# Designing a minibinder against an adenylyltransferase/cytidyltransferase family protein

An exposed β-strand edge offers backbone hydrogen bonds that water already satisfies, so a binder must replace them and also fit the mixed greasy and charged side chains nearby. That is the problem posed by this site on an adenylyltransferase/cytidyltransferase family protein from Gammaproteobacteria, where a strand lies beside a helix. The structures and all effects on binding described here come from computer prediction, with no laboratory testing.

Target sequence: MIIGYTSGVYDLFHVGHVNLLRNAKAMCDKLVVGVTVDELVSYKGKQPVIPYHERIEVVRSCKYVDVAIPQNNMDKAASAQKNHASYLFVGDDWYETDKWKEHEADLAKVDCKVIYFPYTKGTSSSLINETLIKLRG

Starting minibinder, 63 residues: MSDKLIEITVEEMAALADDDDFLFLLEKGNRFRQLKPEDARDPSAVEKILKPNGKLLIARRPR

This is the structural model for those sequences.
Amino acid sequence: MIIGYTSGVYDLFHVGHVNLLRNAKAMCDKLVVGVTVDELVSYKGKQPVIPYHERIEVVRSCKYVDVAIPQNNMDKAASAQKNHASYLFVGDDWYETDKWKEHEADLAKVDCKVIYFPYTKGTSSSLINETLIKLRG
Amino acid sequence: MSDKLIEITVEEMAALADDDDFLFLLEKGNRFRQLKPEDARDPSAVEKILKPNGKLLIARRPR
């Protein structure tokens, strides 16, 4: 059984999130998704529009998500090991960066490979926020 | 390599590039990257990226 892991905030869940999760599910038998808790988003200096308990409920309801769990920290190798993941999915804006080459090495120690995927163009949390600002003025 | 990932040629990718049932991965230097759909429609560009030691892989997107 091939288990895949990915994580994200999944704020203002939209078709771009669905496509990413669908493509990740194509590469594994079981997809485990970590949903970033509010405290971890705040630590990074950001505020989600939708609270964690609602975001994880929406993610858990997505057809391609087999398990939704909280993401409480940024330790990728520990998350992969805990969930027995053979693949970890991340956006391709990190491809060939020194930071993610280090993560690749850490993940290799727990037999987990990184797969980089493109983000879907079009609908995004930024576009939704910009649209709301225009409408509310 | 999982049963879900199958190695294909650039010609096979081009024949399937417009079929939304499939996605394509490039494996190079022990790194895996999903190709954008528009890149799959440009086999010459992909072939250059694959050289000398890359592999092209296909997976079927779930329903």

The binder's second strand pairs with the target's backbone at Tyr116, while its tail lies along the target helix running through Arg22, Asn23, Ala26 and Met27. Each mutant is compared with the template, the best design so far. Changed residues always belong to the binder, and the partners they touch to the target.

## The paired strand and the helix beside it

The first mutant has valine in place of Leu23, valine in place of Arg31 and methionine in place of Gln34. Leu23 rests on the target's Asn23 and Met27, Arg31 pairs with Glu104 but lies near the positive Lys101, and Gln34 touches Phe117 and Pro118.

The modelled interaction gets stronger, and all three changes enter the template. Met34 additionally reaches Asn23 and Met27, Val31 packs against Glu104 and Tyr116, and Val23 keeps only Asn23. Added nonpolar packing and relief of charge repulsion may both help.

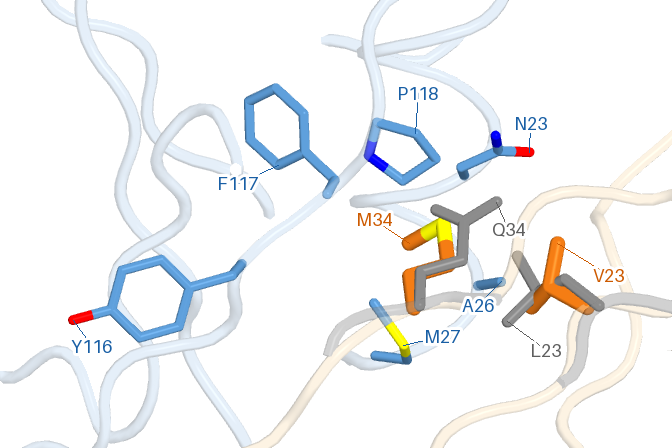
Methionine in place of Gln34 and valine in place of Leu23 near the target's Asn23, Met27 and Phe117, with old side chains gray, new ones orange and target residues blue. Only one of the repeated predictions is pictured each time, with dashes for its possible hydrogen bonds; only those that persist from model to model count as bonds in the text.

Next come isoleucine in place of Lys36, which touches Pro118, and alanine in place of Arg61, which lies against Arg22 and hydrogen-bonds to Asn23. The modelled interaction weakens. Ile36 still touches Pro118, but Ala61 cannot hydrogen-bond to Asn23, a loss that may outweigh removing a positive charge beside Arg22.

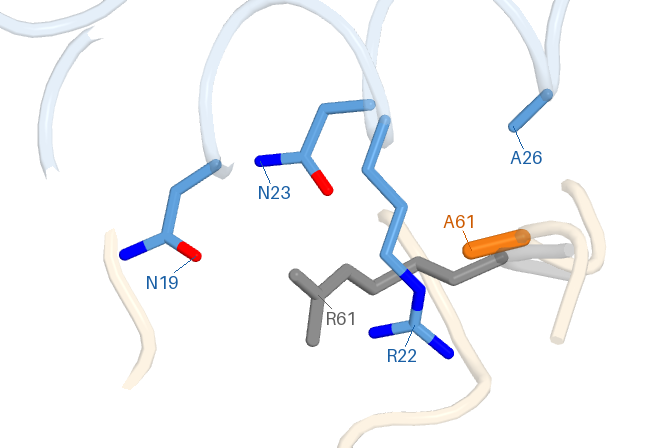
Alanine in place of Arg61, with the target's Arg22 and Asn23.

Another mutant carries threonine in place of Ser2, alanine in place of Leu35 and lysine in place of Arg60. The originals only graze Ile2, Pro118 and Ala26, respectively. Here too the modelled interaction is weaker. Thr2 packs on Ile2 and the others stay peripheral, so the contacts offer no explanation.

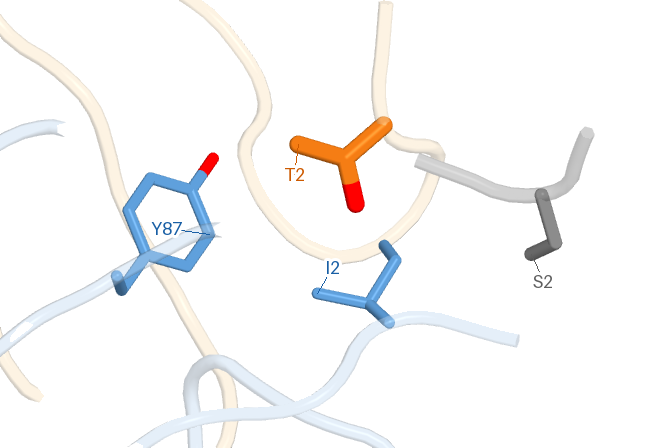
Threonine in place of Ser2 near the target's Ile2 and Tyr87, with the old binder laid onto the new pose.

Histidine in place of Arg33, aspartate in place of Arg60 and histidine in place of Pro62 are tested together. Arg33 touches Tyr95, Arg60 skims Ala26, and Pro62 nestles among Arg22, Lys25, Ala26 and Tyr64.

The result is a weaker modelled interaction. His33 adds contact with Tyr116, but His62 hardly meets the helix, and the binder's Arg63 loses its backbone hydrogen bonds to the target's Lys63 and Tyr64. Proline's rigid ring probably positions the tail.

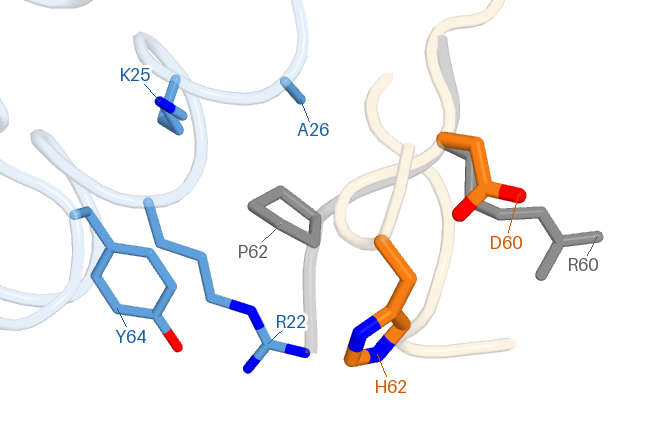
Histidine in place of Pro62 and aspartate in place of Arg60, with the target's Arg22, Lys25, Ala26 and Tyr64.

Now consider phenylalanine in place of Leu5, asparagine in place of Phe32 and asparagine in place of Arg61. Leu5 touches Met27, Phe32 covers Tyr87, Lys113 and Ile115, and Arg61 holds Arg22 and Asn23.

The modelled interaction gets much weaker. Although Phe5 reaches Tyr87 and Ile115 and the strands stay paired, Asn32 packs only on Ile115 and Asn61 has no steady partner. A polar amide on a greasy patch and a loosened tail are both plausible causes.

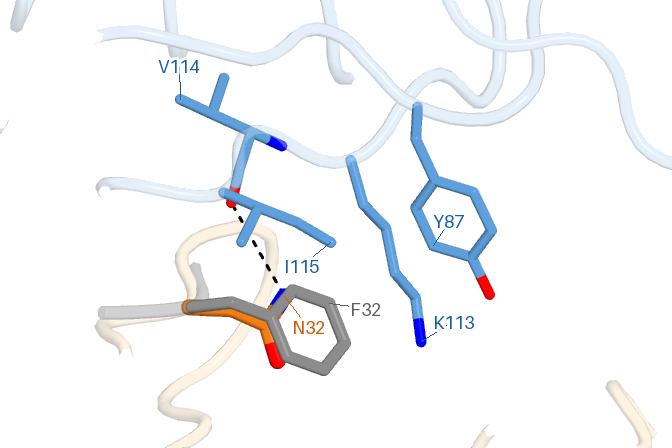
Asparagine in place of Phe32, with the target's Tyr87, Lys113, Val114 and Ile115.

Phenylalanine in place of Leu35 alters a residue that merely brushes Pro118. The modelled interaction is essentially unchanged, and the template stays. The ring also only brushes Pro118, suggesting that extra bulk here finds little to cover.

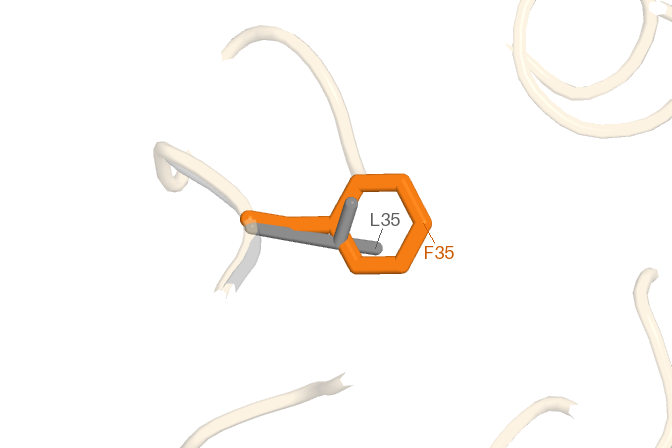
Phenylalanine in place of Leu35, with no target residue close enough to be drawn.

## The chain ends and the helix tip

The next mutant combines isoleucine in place of Lys4, leucine in place of Met34 and glutamine in place of Arg61. Lys4 lies along Met27 and Cys28 and forms a salt bridge with Asp29. Met34 spans helix and strand, and Arg61 meets Arg22 and Asn23.

This weakens the modelled interaction. Leu34 and Gln61 keep their predecessors' partners, but Ile4 cannot pair with Asp29, and the binder's Pro62 loses its backbone hydrogen bond to Arg22. Either loss could matter.

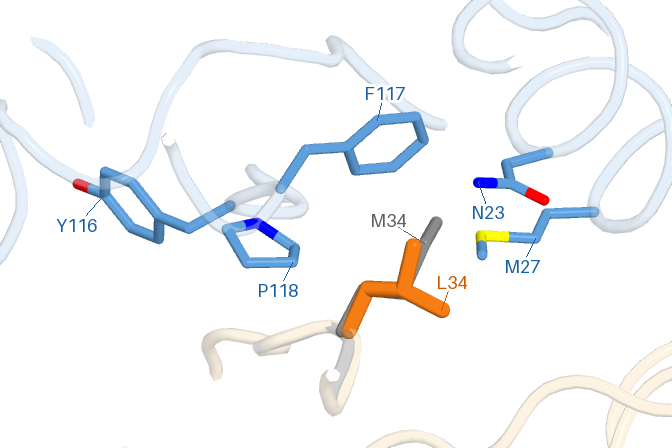
Leucine in place of Met34, with the target's Asn23, Met27, Phe117 and Pro118.

Proline in place of Ala59 changes a residue of the binder's third strand that lightly touches Ala26 and Met27. A much weaker modelled interaction follows. Pro59 packs on both, yet the binder's Arg61 leaves Arg22. Proline lacks a backbone NH and restricts backbone angles, so it probably distorts the strand leading into the tail.

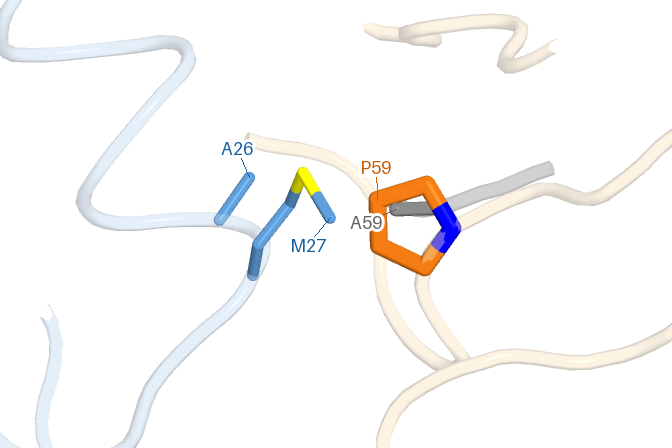
Proline in place of Ala59, with the target's Ala26 and Met27.

Arginine in place of Lys4 comes with asparagine in place of Pro62 and glutamine in place of Arg63. The originals engage, respectively, Met27 through Asp29, the helix and Tyr64, and the target's Lys63 and Tyr64.

The modelled interaction weakens sharply. Arg4 preserves the salt bridge, but Asn62 shifts toward Cys28, retaining only Ala26 of its old partners, and Gln63 has no lasting contact. Again, losing the proline seems to unseat the tail.

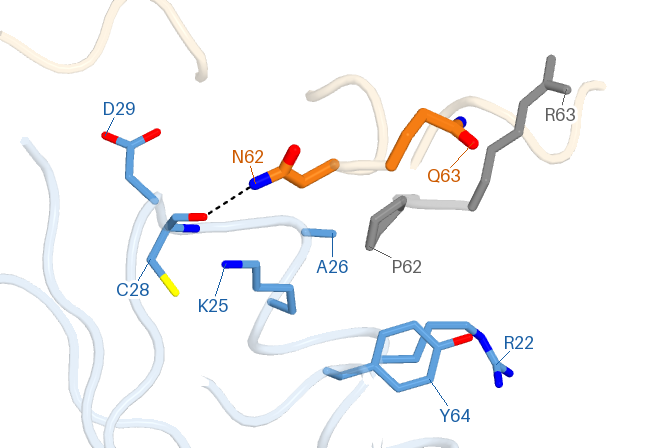
Asparagine in place of Pro62 and glutamine in place of Arg63, with the target's Arg22, Ala26, Cys28 and Tyr64.

Asparagine in place of Ser2 is tested alone, where serine just grazes the target's Ile2. The modelled interaction strengthens, and Asn2 joins the template. It packs on Ile2 and Tyr87 and hydrogen-bonds to Tyr87 and the backbone of Met27. Its amide apparently bridges groups that the shorter serine and threonine do not.

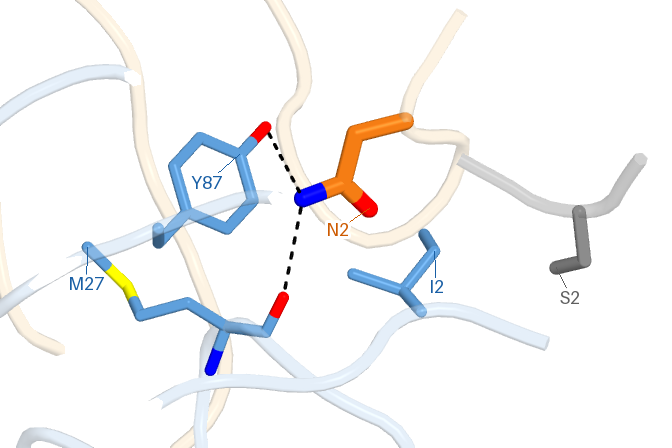
Asparagine in place of Ser2 near the target's Ile2, Met27 and Tyr87, with the old binder laid onto the new pose.

## The strand edge and its flanks

Isoleucine in place of Phe32 accompanies histidine in place of Arg33. Phe32 covers Tyr87, Lys113 and Ile115, while Arg33 touches Tyr95. The modelled interaction holds about steady, so neither is adopted. Ile32 packs only on Ile115 but keeps the strand pairing, and His33 adds Tyr116. A small loss and gain may cancel, or both may be neutral.

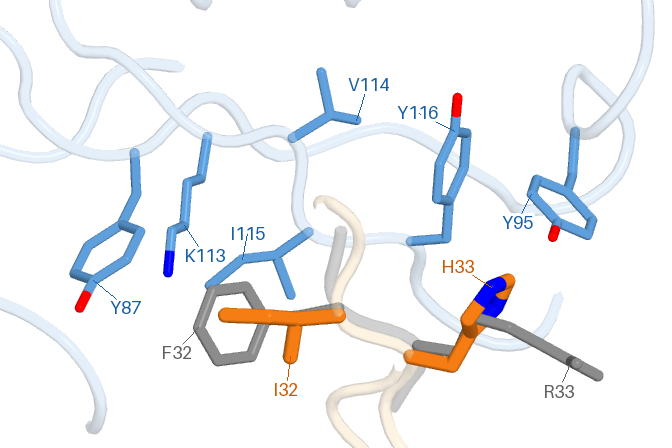
Isoleucine in place of Phe32 and histidine in place of Arg33, with the target's Tyr87, Tyr95, Ile115 and Tyr116.

Another pairing is histidine in place of Lys28, which has no steady target contact, and histidine in place of Arg33, which rests on Tyr95. This time the modelled interaction gets stronger, and both enter the template.

His33 packs on Tyr95 and Tyr116. His28 stays clear of the target, but the binder's nearby Asn30 now touches Ala108 and Lys113 and hydrogen-bonds to the backbone of Cys112. The loop may have settled differently, though neither histidine is tested alone.

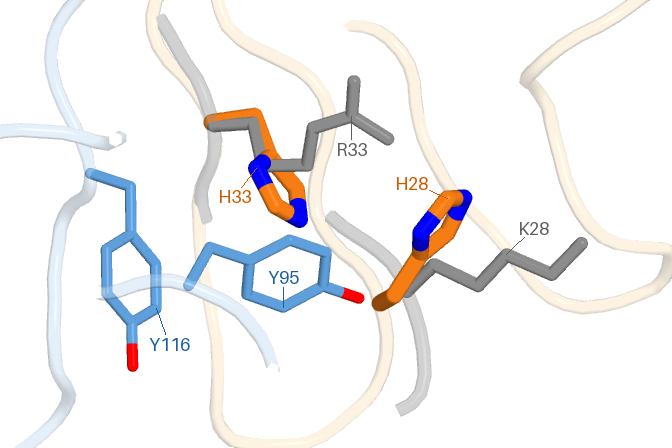
Histidine in place of Arg33 and of Lys28, with the target's Tyr95 and Tyr116.

The following mutant has glutamate in place of Lys4, methionine in place of Ala59 and lysine in place of Arg60. Lys4 pairs with Asp29, Ala59 sits on Ala26, and Arg60 skims Ala26.

The modelled interaction becomes far weaker. Glu4 and Lys60 have no steady contacts, Met59 moves to Met27, and the binder's Asn2 loses Tyr87. Repulsion between Glu4 and Asp29 likely dislodges the binder's N-terminus, and bulk at 59 may contribute.

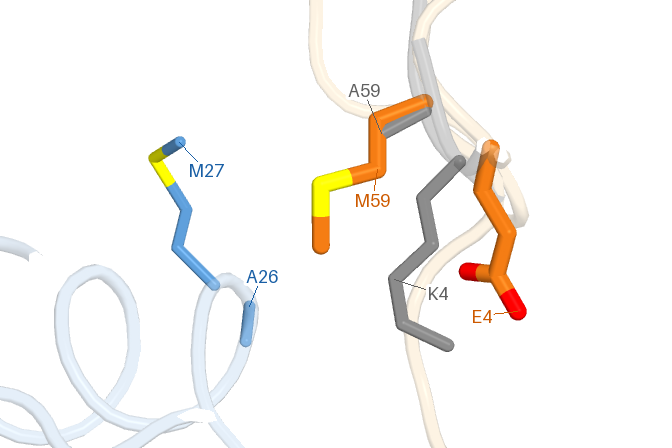
Glutamate in place of Lys4 and methionine in place of Ala59 near the target's Ala26 and Met27, with the old binder laid onto the new pose.

Alanine in place of Val31, which touches Glu104 and Tyr116, is combined with leucine in place of Ala59, which touches Ala26. The modelled interaction gets weaker. Ala31 keeps both partners and Leu59 adds Met27, but the binder's Lys4 stops packing along Met27 through Asp29. Leucine may crowd that corner, and alanine is also a poorer strand former than valine.

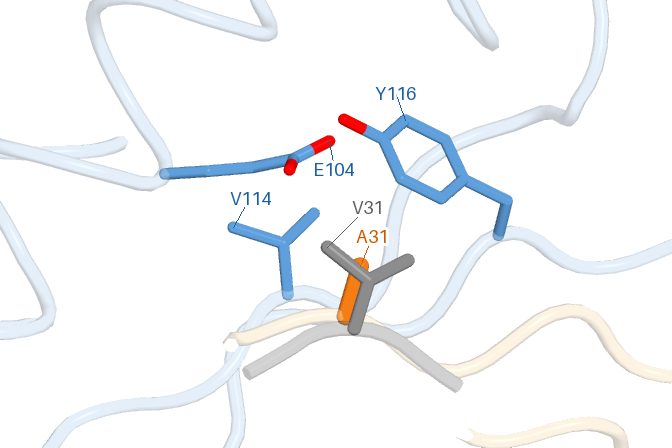
Alanine in place of Val31, with the target's Glu104, Val114 and Tyr116.

Isoleucine in place of Phe32 returns, now with glutamine in place of Met34. Phe32 covers the Tyr87 and Ile115 patch, and Met34 in this template contacts Asn23, Phe89, Ile115 and Phe117. There is little change in the modelled interaction, and the template stands. Ile32 keeps that patch, Gln34 packs on Phe117 and Pro118, and both retain their backbone hydrogen bonds. Methionine therefore seems dispensable here.

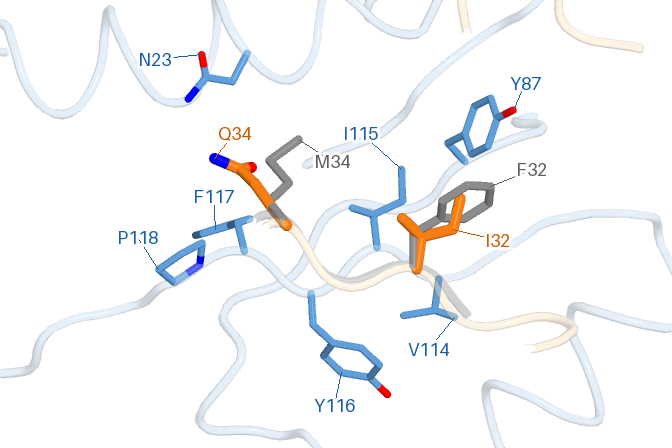
Isoleucine in place of Phe32 and glutamine in place of Met34, with the target's Tyr87, Ile115, Phe117 and Pro118.

Tryptophan in place of Arg60 and threonine in place of Arg61 alter a residue that skims Ala26 and one that holds Arg22 and Asn23. The modelled interaction is greatly weakened. Both new side chains only graze the helix, and the binder's Glu27 and Asn30 lose contacts at the target's strand. Threonine is probably too short to stand in for arginine.

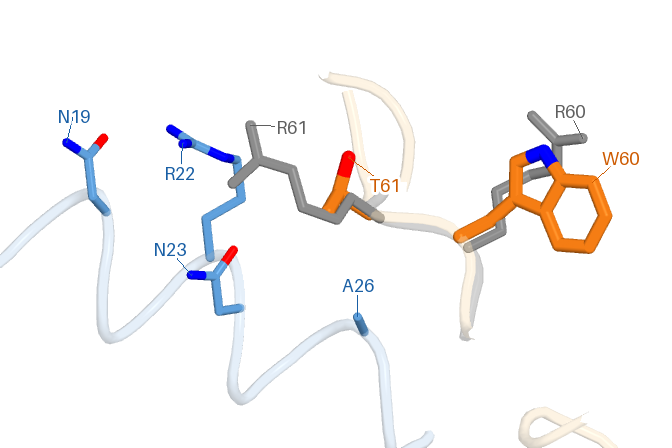
Threonine in place of Arg61 and tryptophan in place of Arg60, with the target's Arg22, Asn23 and Ala26.

Serine in place of Asp20, which brushes Arg22, comes with phenylalanine in place of Val31, which touches Glu104 and Tyr116. The modelled interaction stays much the same, and the template is kept. Ser20 has no steady contact. Phe31 adds Tyr95 and Val114, but lost contacts from the binder's Asn2 and Asn30 may offset this.

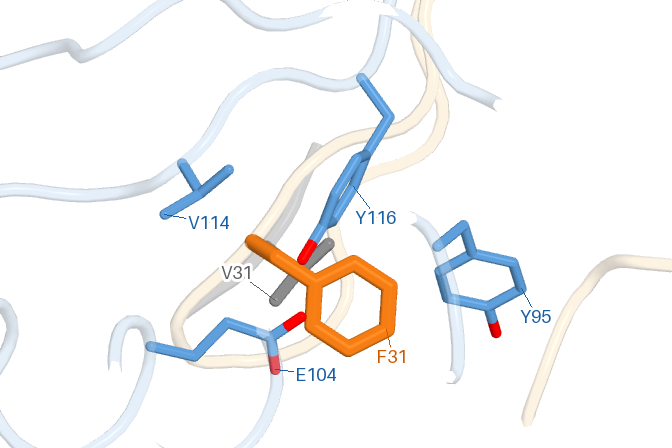
Phenylalanine in place of Val31, with the target's Tyr95, Glu104, Val114 and Tyr116.

## The assembled interface

The best design carries Asn2, Val23, His28, Val31, His33 and Met34. Its interface is confidently predicted, and its modelled interaction is much stronger than the starting design's.

Final sequence: MNDKLIEITVEEMAALADDDDFVFLLEHGNVFHMLKPEDARDPSAVEKILKPNGKLLIARRPR

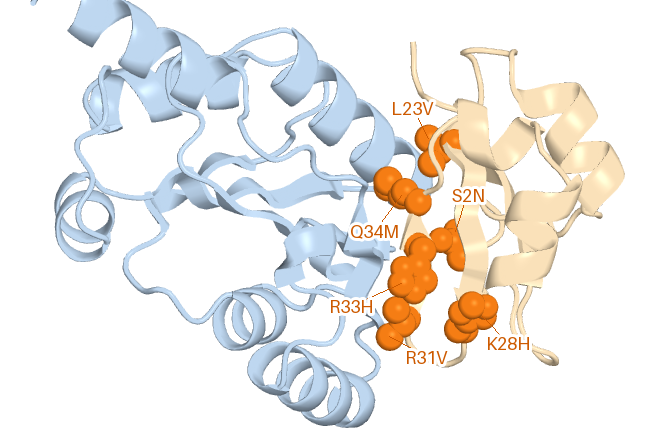
The whole final complex, with the target pale blue, the binder pale orange and side chains that differ from the start as orange spheres.

The predictions favor a binder strand paired with the target's Val114 and Tyr116. Along it, they favor nonpolar residues at binder positions 31 and 32, with histidine at 33 fitting against Tyr95 and Tyr116, and methionine or glutamine at 34.

At the binder's N-terminus, they favor Asn2 for hydrogen bonding to Tyr87 and the Met27 backbone, and a positive residue at 4 facing Asp29. In the tail, they favor a small Ala59, a long polar Arg61 reaching Asn23, and a rigid Pro62 against the helix.

Proline at binder position 59 is the clearest thing to avoid. On evidence from combined changes only, the predictions also disfavor bulk at 59, a negative charge at 4, asparagine at 32, and replacing Arg61 or Pro62.